# Changing a minibinder against a Bacillales nuclease-related domain-containing protein

The target is a nuclease-related domain-containing protein from Bacillales, possibly just one domain of it.

Target sequence: MVVSPYGIFVIETKNYYGEIKGTRKDNQWSVSNRFKMYNPIMQNYGHIKALEALLPAQSNLKFISMVSFTMRCRFSIDPELRKIQSDELIVYDVELSEFINRKLLRLKAESAPEMSTEKVASIYETIRQANIEDLTVRRQHVEKIRSK

Starting binder sequence: QSVTLRATYRGGEIDVEPVPNFQPDVDILWEQEGNRVTIELSHRGRTVRVTLEFDPEEDDEKIVTVSDLFN

Here is the predicted structure of the unmutated complex.
Amino acid sequence: MVVSPYGIFVIETKNYYGEIKGTRKDNQWSVSNRFKMYNPIMQNYGHIKALEALLPAQSNLKFISMVSFTMRCRFSIDPELRKIQSDELIVYDVELSEFINRKLLRLKAESAPEMSTEKVASIYETIRQANIEDLTVRRQHVEKIRSK
Amino acid sequence: QSVTLRATYRGGEIDVEPVPNFQPDVDILWEQEGNRVTIELSHRGRTVRVTLEFDPEEDDEKIVTVSDLFN
């Protein structure tokens, strides 16, 4: 997850082999024409809703959903999910940093309100603290954004 | 710590989804063989497999909770 002045990037990682097929609306996606996976956009939307519940009253937060796959796969998915104007993006892991940078530039150009460094730090700390207090949630490190 | 899944058998197709709850980061993959499904759950290199079998003549739904993945 990345907290920026222009929005919060919620990033899910996947490591599957073969062809990934699906659309935004499908409940399940095909993997290697043999397996099914739960639609990763729907799964990541659930993560975004959890974050919204943690961040009350700070209203009008912009969320960007990104699902990052290793290079073991190739996409045969809805092409809109590969376009930078989408707030729901499917990327290869080698593209992830480029897509984040391009999305930030686009958000800035669209005159998204710029959050102060203090507000960004407050949001990041709220999320980090919630992860520490929830014993049933991820043990993953929450990355610091402050030192850019 | 656990993951809860809903597996639905309808019109011969098995569909698997997490129960709408803010779950840990878990990969959910499944393979259907007729009226039987093998579900693979993965978290931080740990993998658990669950096999469910449905009556082929009835639409049905099963709720499964898996707790072994998060230690």

All structures and binding outcomes here are computed by a model, not measured.

1. Variant p.Trp30Leu is predicted to lower affinity sharply. In the starting binder, Trp30 sits on strand 3, pairs its backbone with target Lys36 and lies against target Gln28, Lys36, Met37 and Tyr38. The mutant cannot be placed reliably on the target, perhaps because leucine is too small to cover this broad patch.

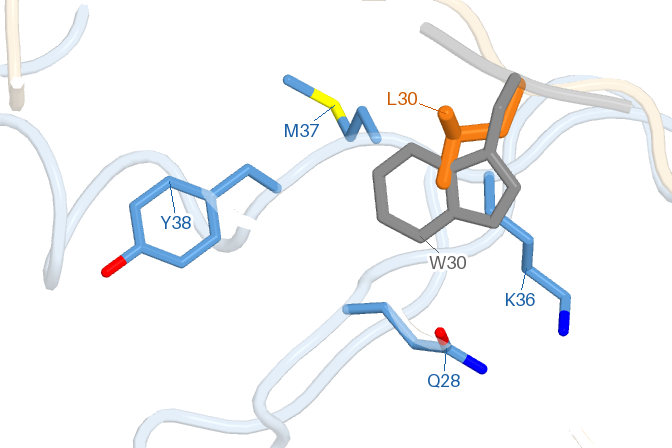
The p.Trp30Leu mutant is overlaid on the earlier pose, with the old side chain gray, the new one orange, and target Gln28, Lys36, Met37 and Tyr38 blue. Only one of the repeated predictions is pictured each time, with dashes for its possible hydrogen bonds; a bond that most other predictions lack is treated as absent in the text.

2. At a glance, p.Asp27Ala seems to hurt predicted binding badly. Binder Asp27, on strand 3, forms a salt bridge with target Lys14 and rests against target Tyr16, though it also lies near the target's negatively charged Glu12. Alanine yields no dependable binding pose, suggesting that the favorable contacts outweigh the repulsion.

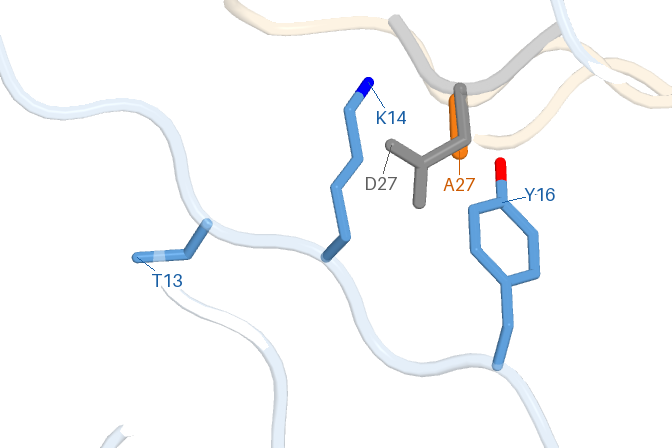
The p.Asp27Ala mutant is overlaid on the earlier pose beside target Thr13, Lys14 and Tyr16.

3. With p.Gln23Leu and p.Asp25Ser, the design is a stronger predicted binder. In the binder's loop, Gln23 only grazes target His47, whereas Leu23 makes a nonpolar contact with Ala50 on the target's helix. Binder Ser25 replaces a repulsion from target Glu12 with a hydrogen bond to it. Both make chemical sense, but they arrive together and the pose shifts, so neither takes sole credit. This mutant becomes the working design.

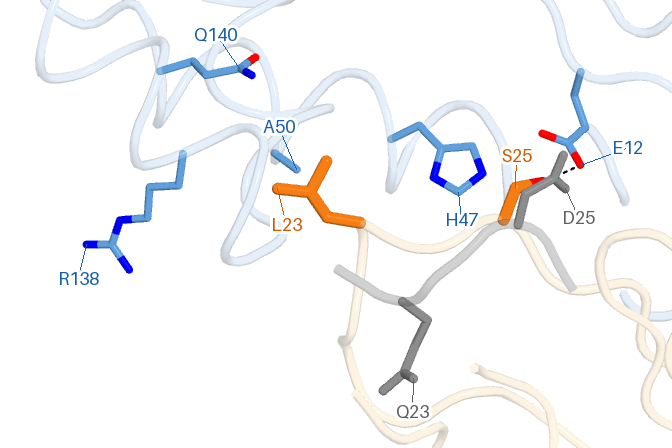
Changes p.Gln23Leu and p.Asp25Ser appear with target Glu12, His47, Ala50, Arg138 and Gln140.

4. Predicted affinity increases with p.Pro24Leu and p.Leu29Met. In the binder's loop, Leu24 makes a backbone hydrogen bond to target His47, which proline hardly reaches. On strand 3, Met29 keeps leucine's contacts with target Tyr16, Val31 and Phe35 but loses Met37. Binder Val26 and Ile28 gain backbone hydrogen bonds to target Lys14 and Tyr16, respectively, and binder Arg44 gains a salt bridge to target Asp134. Removing proline may let the loop settle, though neither change is tested alone. Both are carried forward.

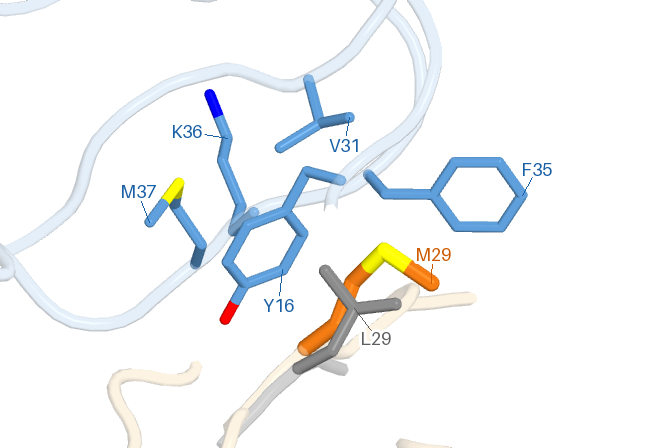
Change p.Leu29Met is shown among target Tyr16, Val31, Phe35, Lys36 and Met37.

5. The mutant carrying p.Ser25Asp and p.Arg44Asn is predicted to lose affinity. Binder Asp25 hydrogen-bonds to target Thr13, but puts negative charge back beside target Glu12 and gives up serine's contacts with target Asp134. In another binder loop, Asn44 loses arginine's salt bridge to Asp134 and its hydrogen bond to the backbone of target Glu133. Both changes plausibly suit this acidic surface less well, and neither is kept.

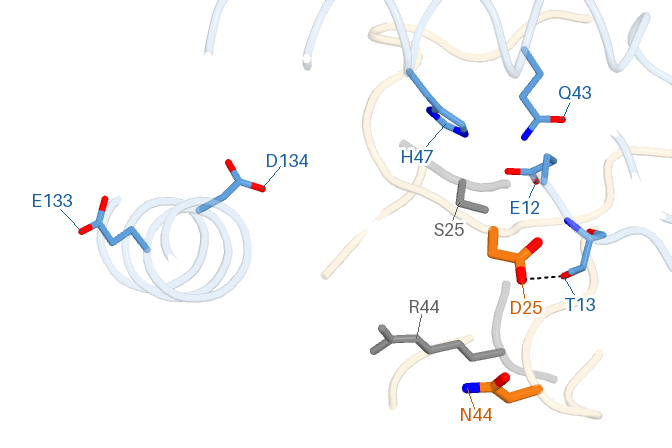
Changes p.Ser25Asp and p.Arg44Asn appear with target residues including Glu12, Thr13, Glu133 and Asp134.

6. Together, p.Ile28Met and p.Met29Val seem to hurt modelled binding severely. Binder Met28 still touches target Tyr38 but loses the backbone pairing that ties strand 3 to it. Binder Val29 keeps target Tyr16 and trades Val31 and Phe35 for Met37. Several contacts with target Ile132 and Asp134 also disappear. Disturbed strand pairing is a possible cause, and the working design stays as it is.

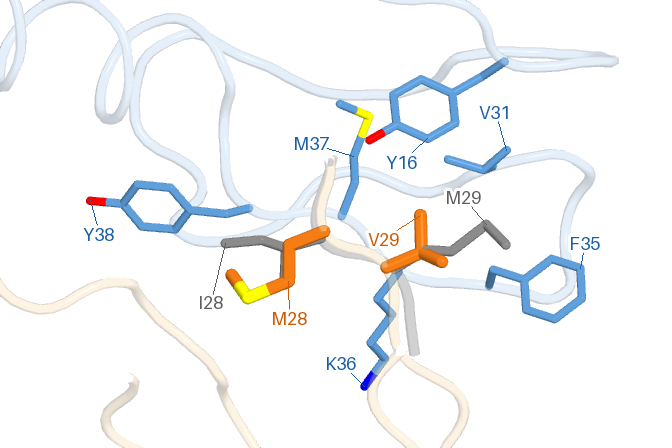
Changes p.Ile28Met and p.Met29Val are shown with target Tyr16, Val31, Phe35, Lys36, Met37 and Tyr38.

7. As a variant of the working design, p.Met29Phe is a much weaker predicted binder. The ring touches the same target residues as methionine: Tyr16, Val31 and Phe35. Binder Val26 loses its backbone hydrogen bond to target Lys14. A rigid ring may fit awkwardly here, but the contacts do not explain so large a drop.

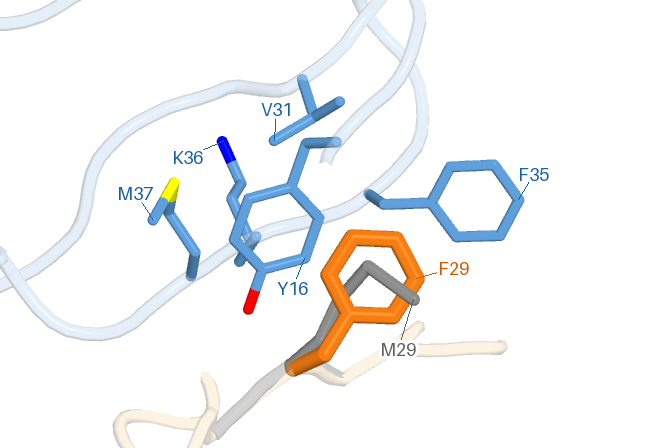
Change p.Met29Phe appears near target Tyr16, Val31 and Phe35, with the old binder overlaid on the new pose.

8. Predicted affinity is roughly maintained with p.Glu13Leu and p.Met29Ala. On binder strand 2, Leu13 loses glutamate's hydrogen bond to target Gln28, while binder Ala29 reaches only target Phe35. Binder Glu31 lets go of target Arg34, and binder Ile28 of target Tyr16, but binder Val16 gains a backbone hydrogen bond to target Asn27. The lost contacts may be dispensable or compensated. Neither change is adopted.

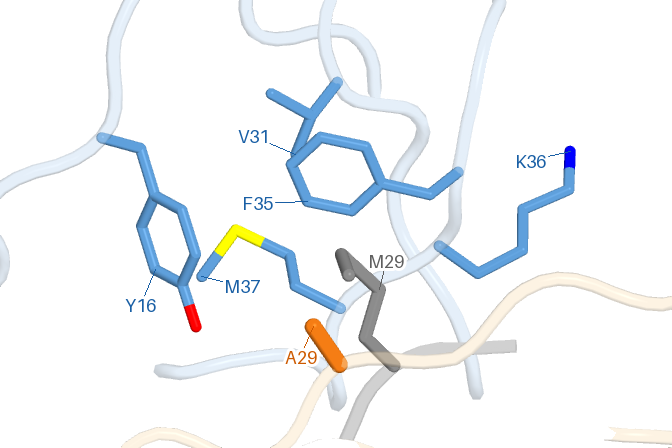
Change p.Met29Ala is shown with target Tyr16, Val31, Phe35, Lys36 and Met37.

9. Variant p.His43Arg is predicted to enhance affinity. On binder strand 4, His43 simply rests against target Asp134. Arginine forms salt bridges with both Glu133 and Asp134 of the target, and neighboring binder Arg44 gains one with Glu133. A long, positively charged side chain appears well matched to this acidic loop, and the change joins the working design.

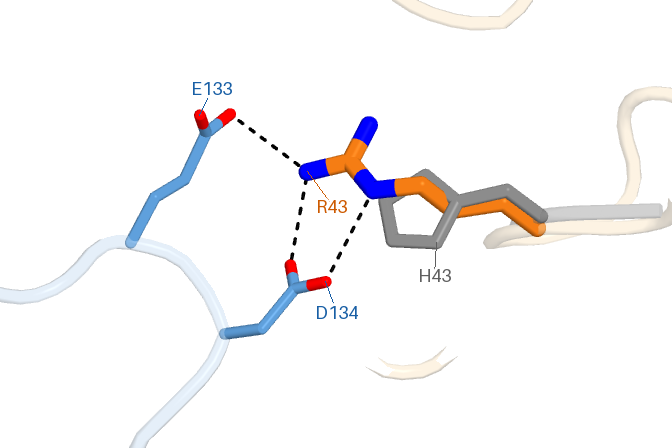
Change p.His43Arg appears beside target Glu133 and Asp134.

10. The pair p.Met29Gln and p.Arg43His seems to hurt predicted binding. Binder Gln29, more polar than methionine, keeps target Tyr16 and Phe35 but loses Val31. Binder His43 gives up both salt bridges to the target's acidic loop. Undoing the previous gain could be enough to explain the result, so glutamine's own effect is uncertain.

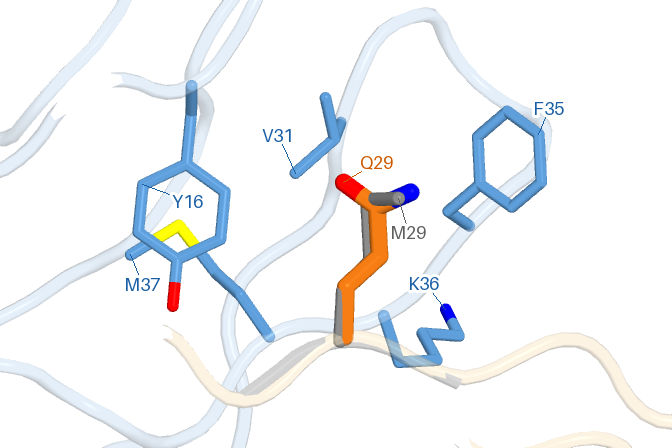
Change p.Met29Gln is drawn among target Tyr16, Val31, Phe35, Lys36 and Met37.

11. With p.Val3Ile and p.Ser67Thr, the mutant is predicted to bind about as well as the working design. Binder position 3 is on strand 1 and position 67 is in a loop, and neither has a lasting target contact before or after these conservative changes. Binder Met29 slips off target Val31 at no evident cost. The pair is not kept.

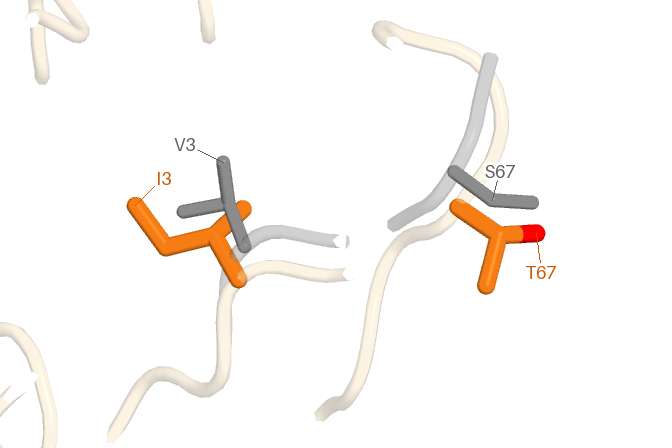
Changes p.Val3Ile and p.Ser67Thr are shown with no target residue close enough to draw.

12. Computed affinity stays about level with p.Asp60Gly and p.Ser67Thr. Binder position 60, on strand 6, makes no steady contact with the target in either form, nor does position 67. Binder Phe22 loses its backbone hydrogen bond to target His47, and binder Met29 its contact with target Val31, apparently without penalty. The working design is unchanged.

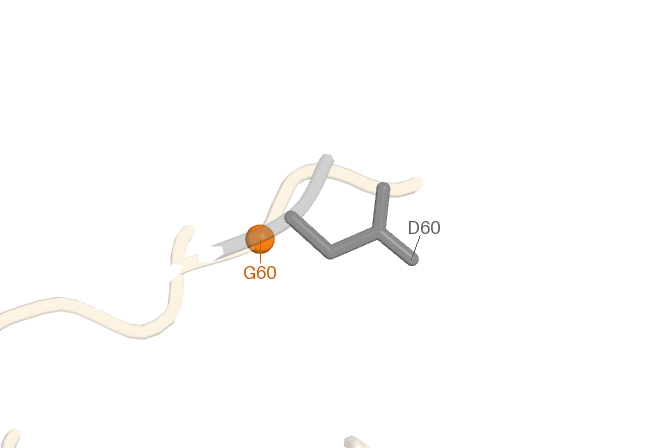
Change p.Asp60Gly has no target residue within drawing range.

13. Variant p.Val3Ile alone is predicted to roughly preserve affinity. The slightly larger side chain on binder strand 1 still does not engage the target. The hydrogen bond from binder Phe22 to target His47 again drops out, suggesting that it contributes little. This change is also left behind.

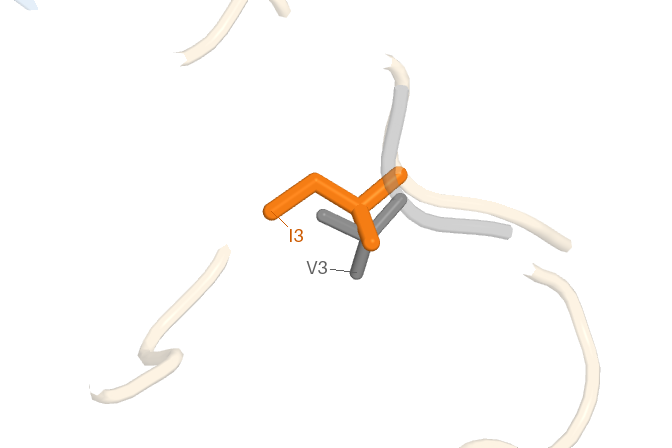
Change p.Val3Ile appears with no target residue nearby.

14. Combining p.Ile14Glu and p.Glu31Ile seems to hurt predicted binding greatly. Binder Ile14, on strand 2, only brushes target Gln28. Binder Glu31, on strand 3, lies against target Arg34 and Phe35 and forms a salt bridge with the arginine. The mutant has no trustworthy pose. Since mutant 8 tolerates losing that bridge, the new charge at position 14 may share the blame, perhaps by unsettling the binder's fold.

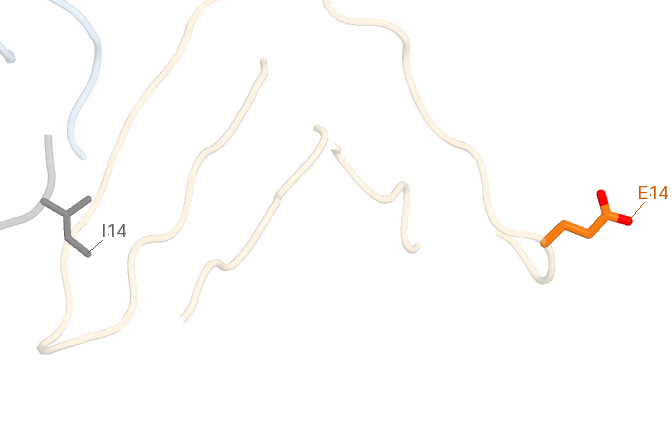
Change p.Ile14Glu is overlaid on the earlier pose, with no target residue close enough to draw.

15. The mutant with p.Leu24Pro and p.Trp30Phe is a far weaker predicted binder than the working design. Binder position 24 now only skims the target with either residue. Binder Phe30 retains target Gln28 and Lys36, including the backbone pairing, but loses Met37 and Tyr38. Binder Leu23 also loses target Ile132. The smaller ring probably covers too little surface, though proline may contribute by constraining the loop.

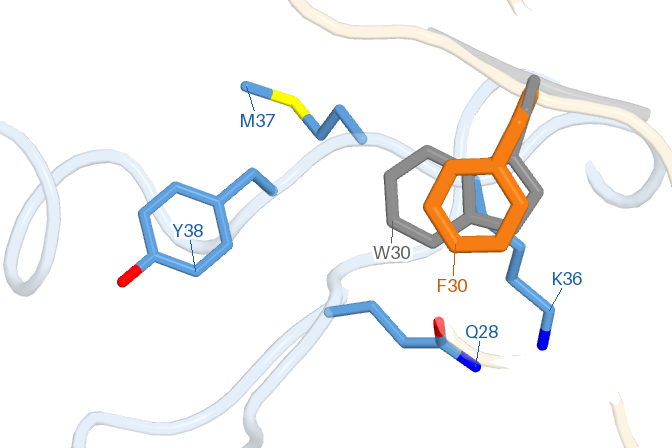
Change p.Trp30Phe is shown against target Gln28, Lys36, Met37 and Tyr38.

16. Modelled affinity is about maintained with p.Leu23Tyr and p.Ser25Asn. In the working design, Leu23 nestles among target His47, Ala50, Leu51 and Ile132, while tyrosine instead makes a backbone hydrogen bond to target Gln43. Binder Asn25 hydrogen-bonds to target Glu12 and Thr13 but leaves Asp134. Binder Asn21 and Leu24 gain contacts, while binder Arg43 loses its bridge to target Glu133. Gains and losses seem to balance, and the pair is not adopted.

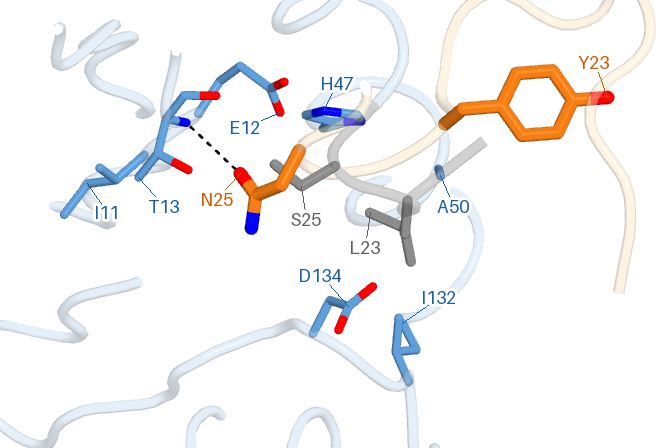
Changes p.Leu23Tyr and p.Ser25Asn appear with target residues including Glu12, Thr13, His47, Ala50 and Ile132.

17. The mutant carrying p.Trp30Tyr and p.Phe70Lys is predicted to have much lower affinity. Binder Tyr30 hydrogen-bonds to target Gln28 and holds Lys36, but loses Met37 and Tyr38. The pose shifts, and binder Ile28 loses both packing and backbone pairing with target Tyr38. Binder loop position 70 has no stable target contact either way. Losing tryptophan's broad ring is the likelier cause, although an indirect effect of lysine remains possible.

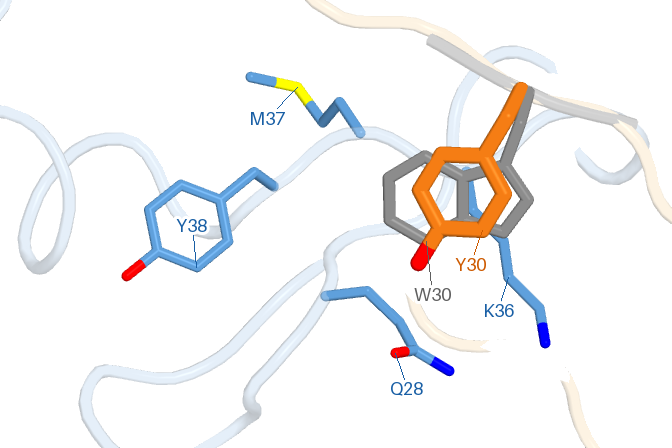
Change p.Trp30Tyr is drawn with target Gln28, Lys36, Met37 and Tyr38.

The best design overall is mutant 9, which carries p.Gln23Leu, p.Pro24Leu, p.Asp25Ser, p.Leu29Met and p.His43Arg. It is predicted to bind far better than the starting design, and its interface is modelled with confidence.

Final binder sequence: QSVTLRATYRGGEIDVEPVPNFLLSVDIMWEQEGNRVTIELSRRGRTVRVTLEFDPEEDDEKIVTVSDLFN

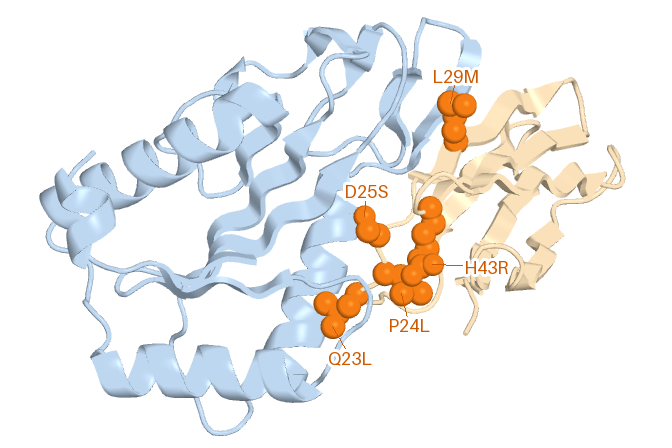
The final complex shows the target in pale blue and the binder in pale orange, with side chains that differ from the start as orange spheres.

The predictions favor a binder whose strand 3 pairs with target Tyr38 and Lys36 through Ile28 and Trp30. They favor tryptophan's large ring at position 30, and aspartate at 27 to meet target Lys14. Binder position 29 accepts methionine, and even alanine in one combination. Binder Ile14 and Glu31 are safest retained, as their roles are not separated.

Around that strand, the predictions favor arginines at binder positions 43 and 44, facing target Glu133 and Asp134. In the binder's loop, the preferred combination is leucine at 23 against the target's helix, leucine at 24 and a neutral hydrogen-bonding residue at 25, although this evidence comes from paired changes. They argue against a smaller side chain at binder position 30, alanine at 27, phenylalanine at 29 and, more tentatively, negative charge at 25.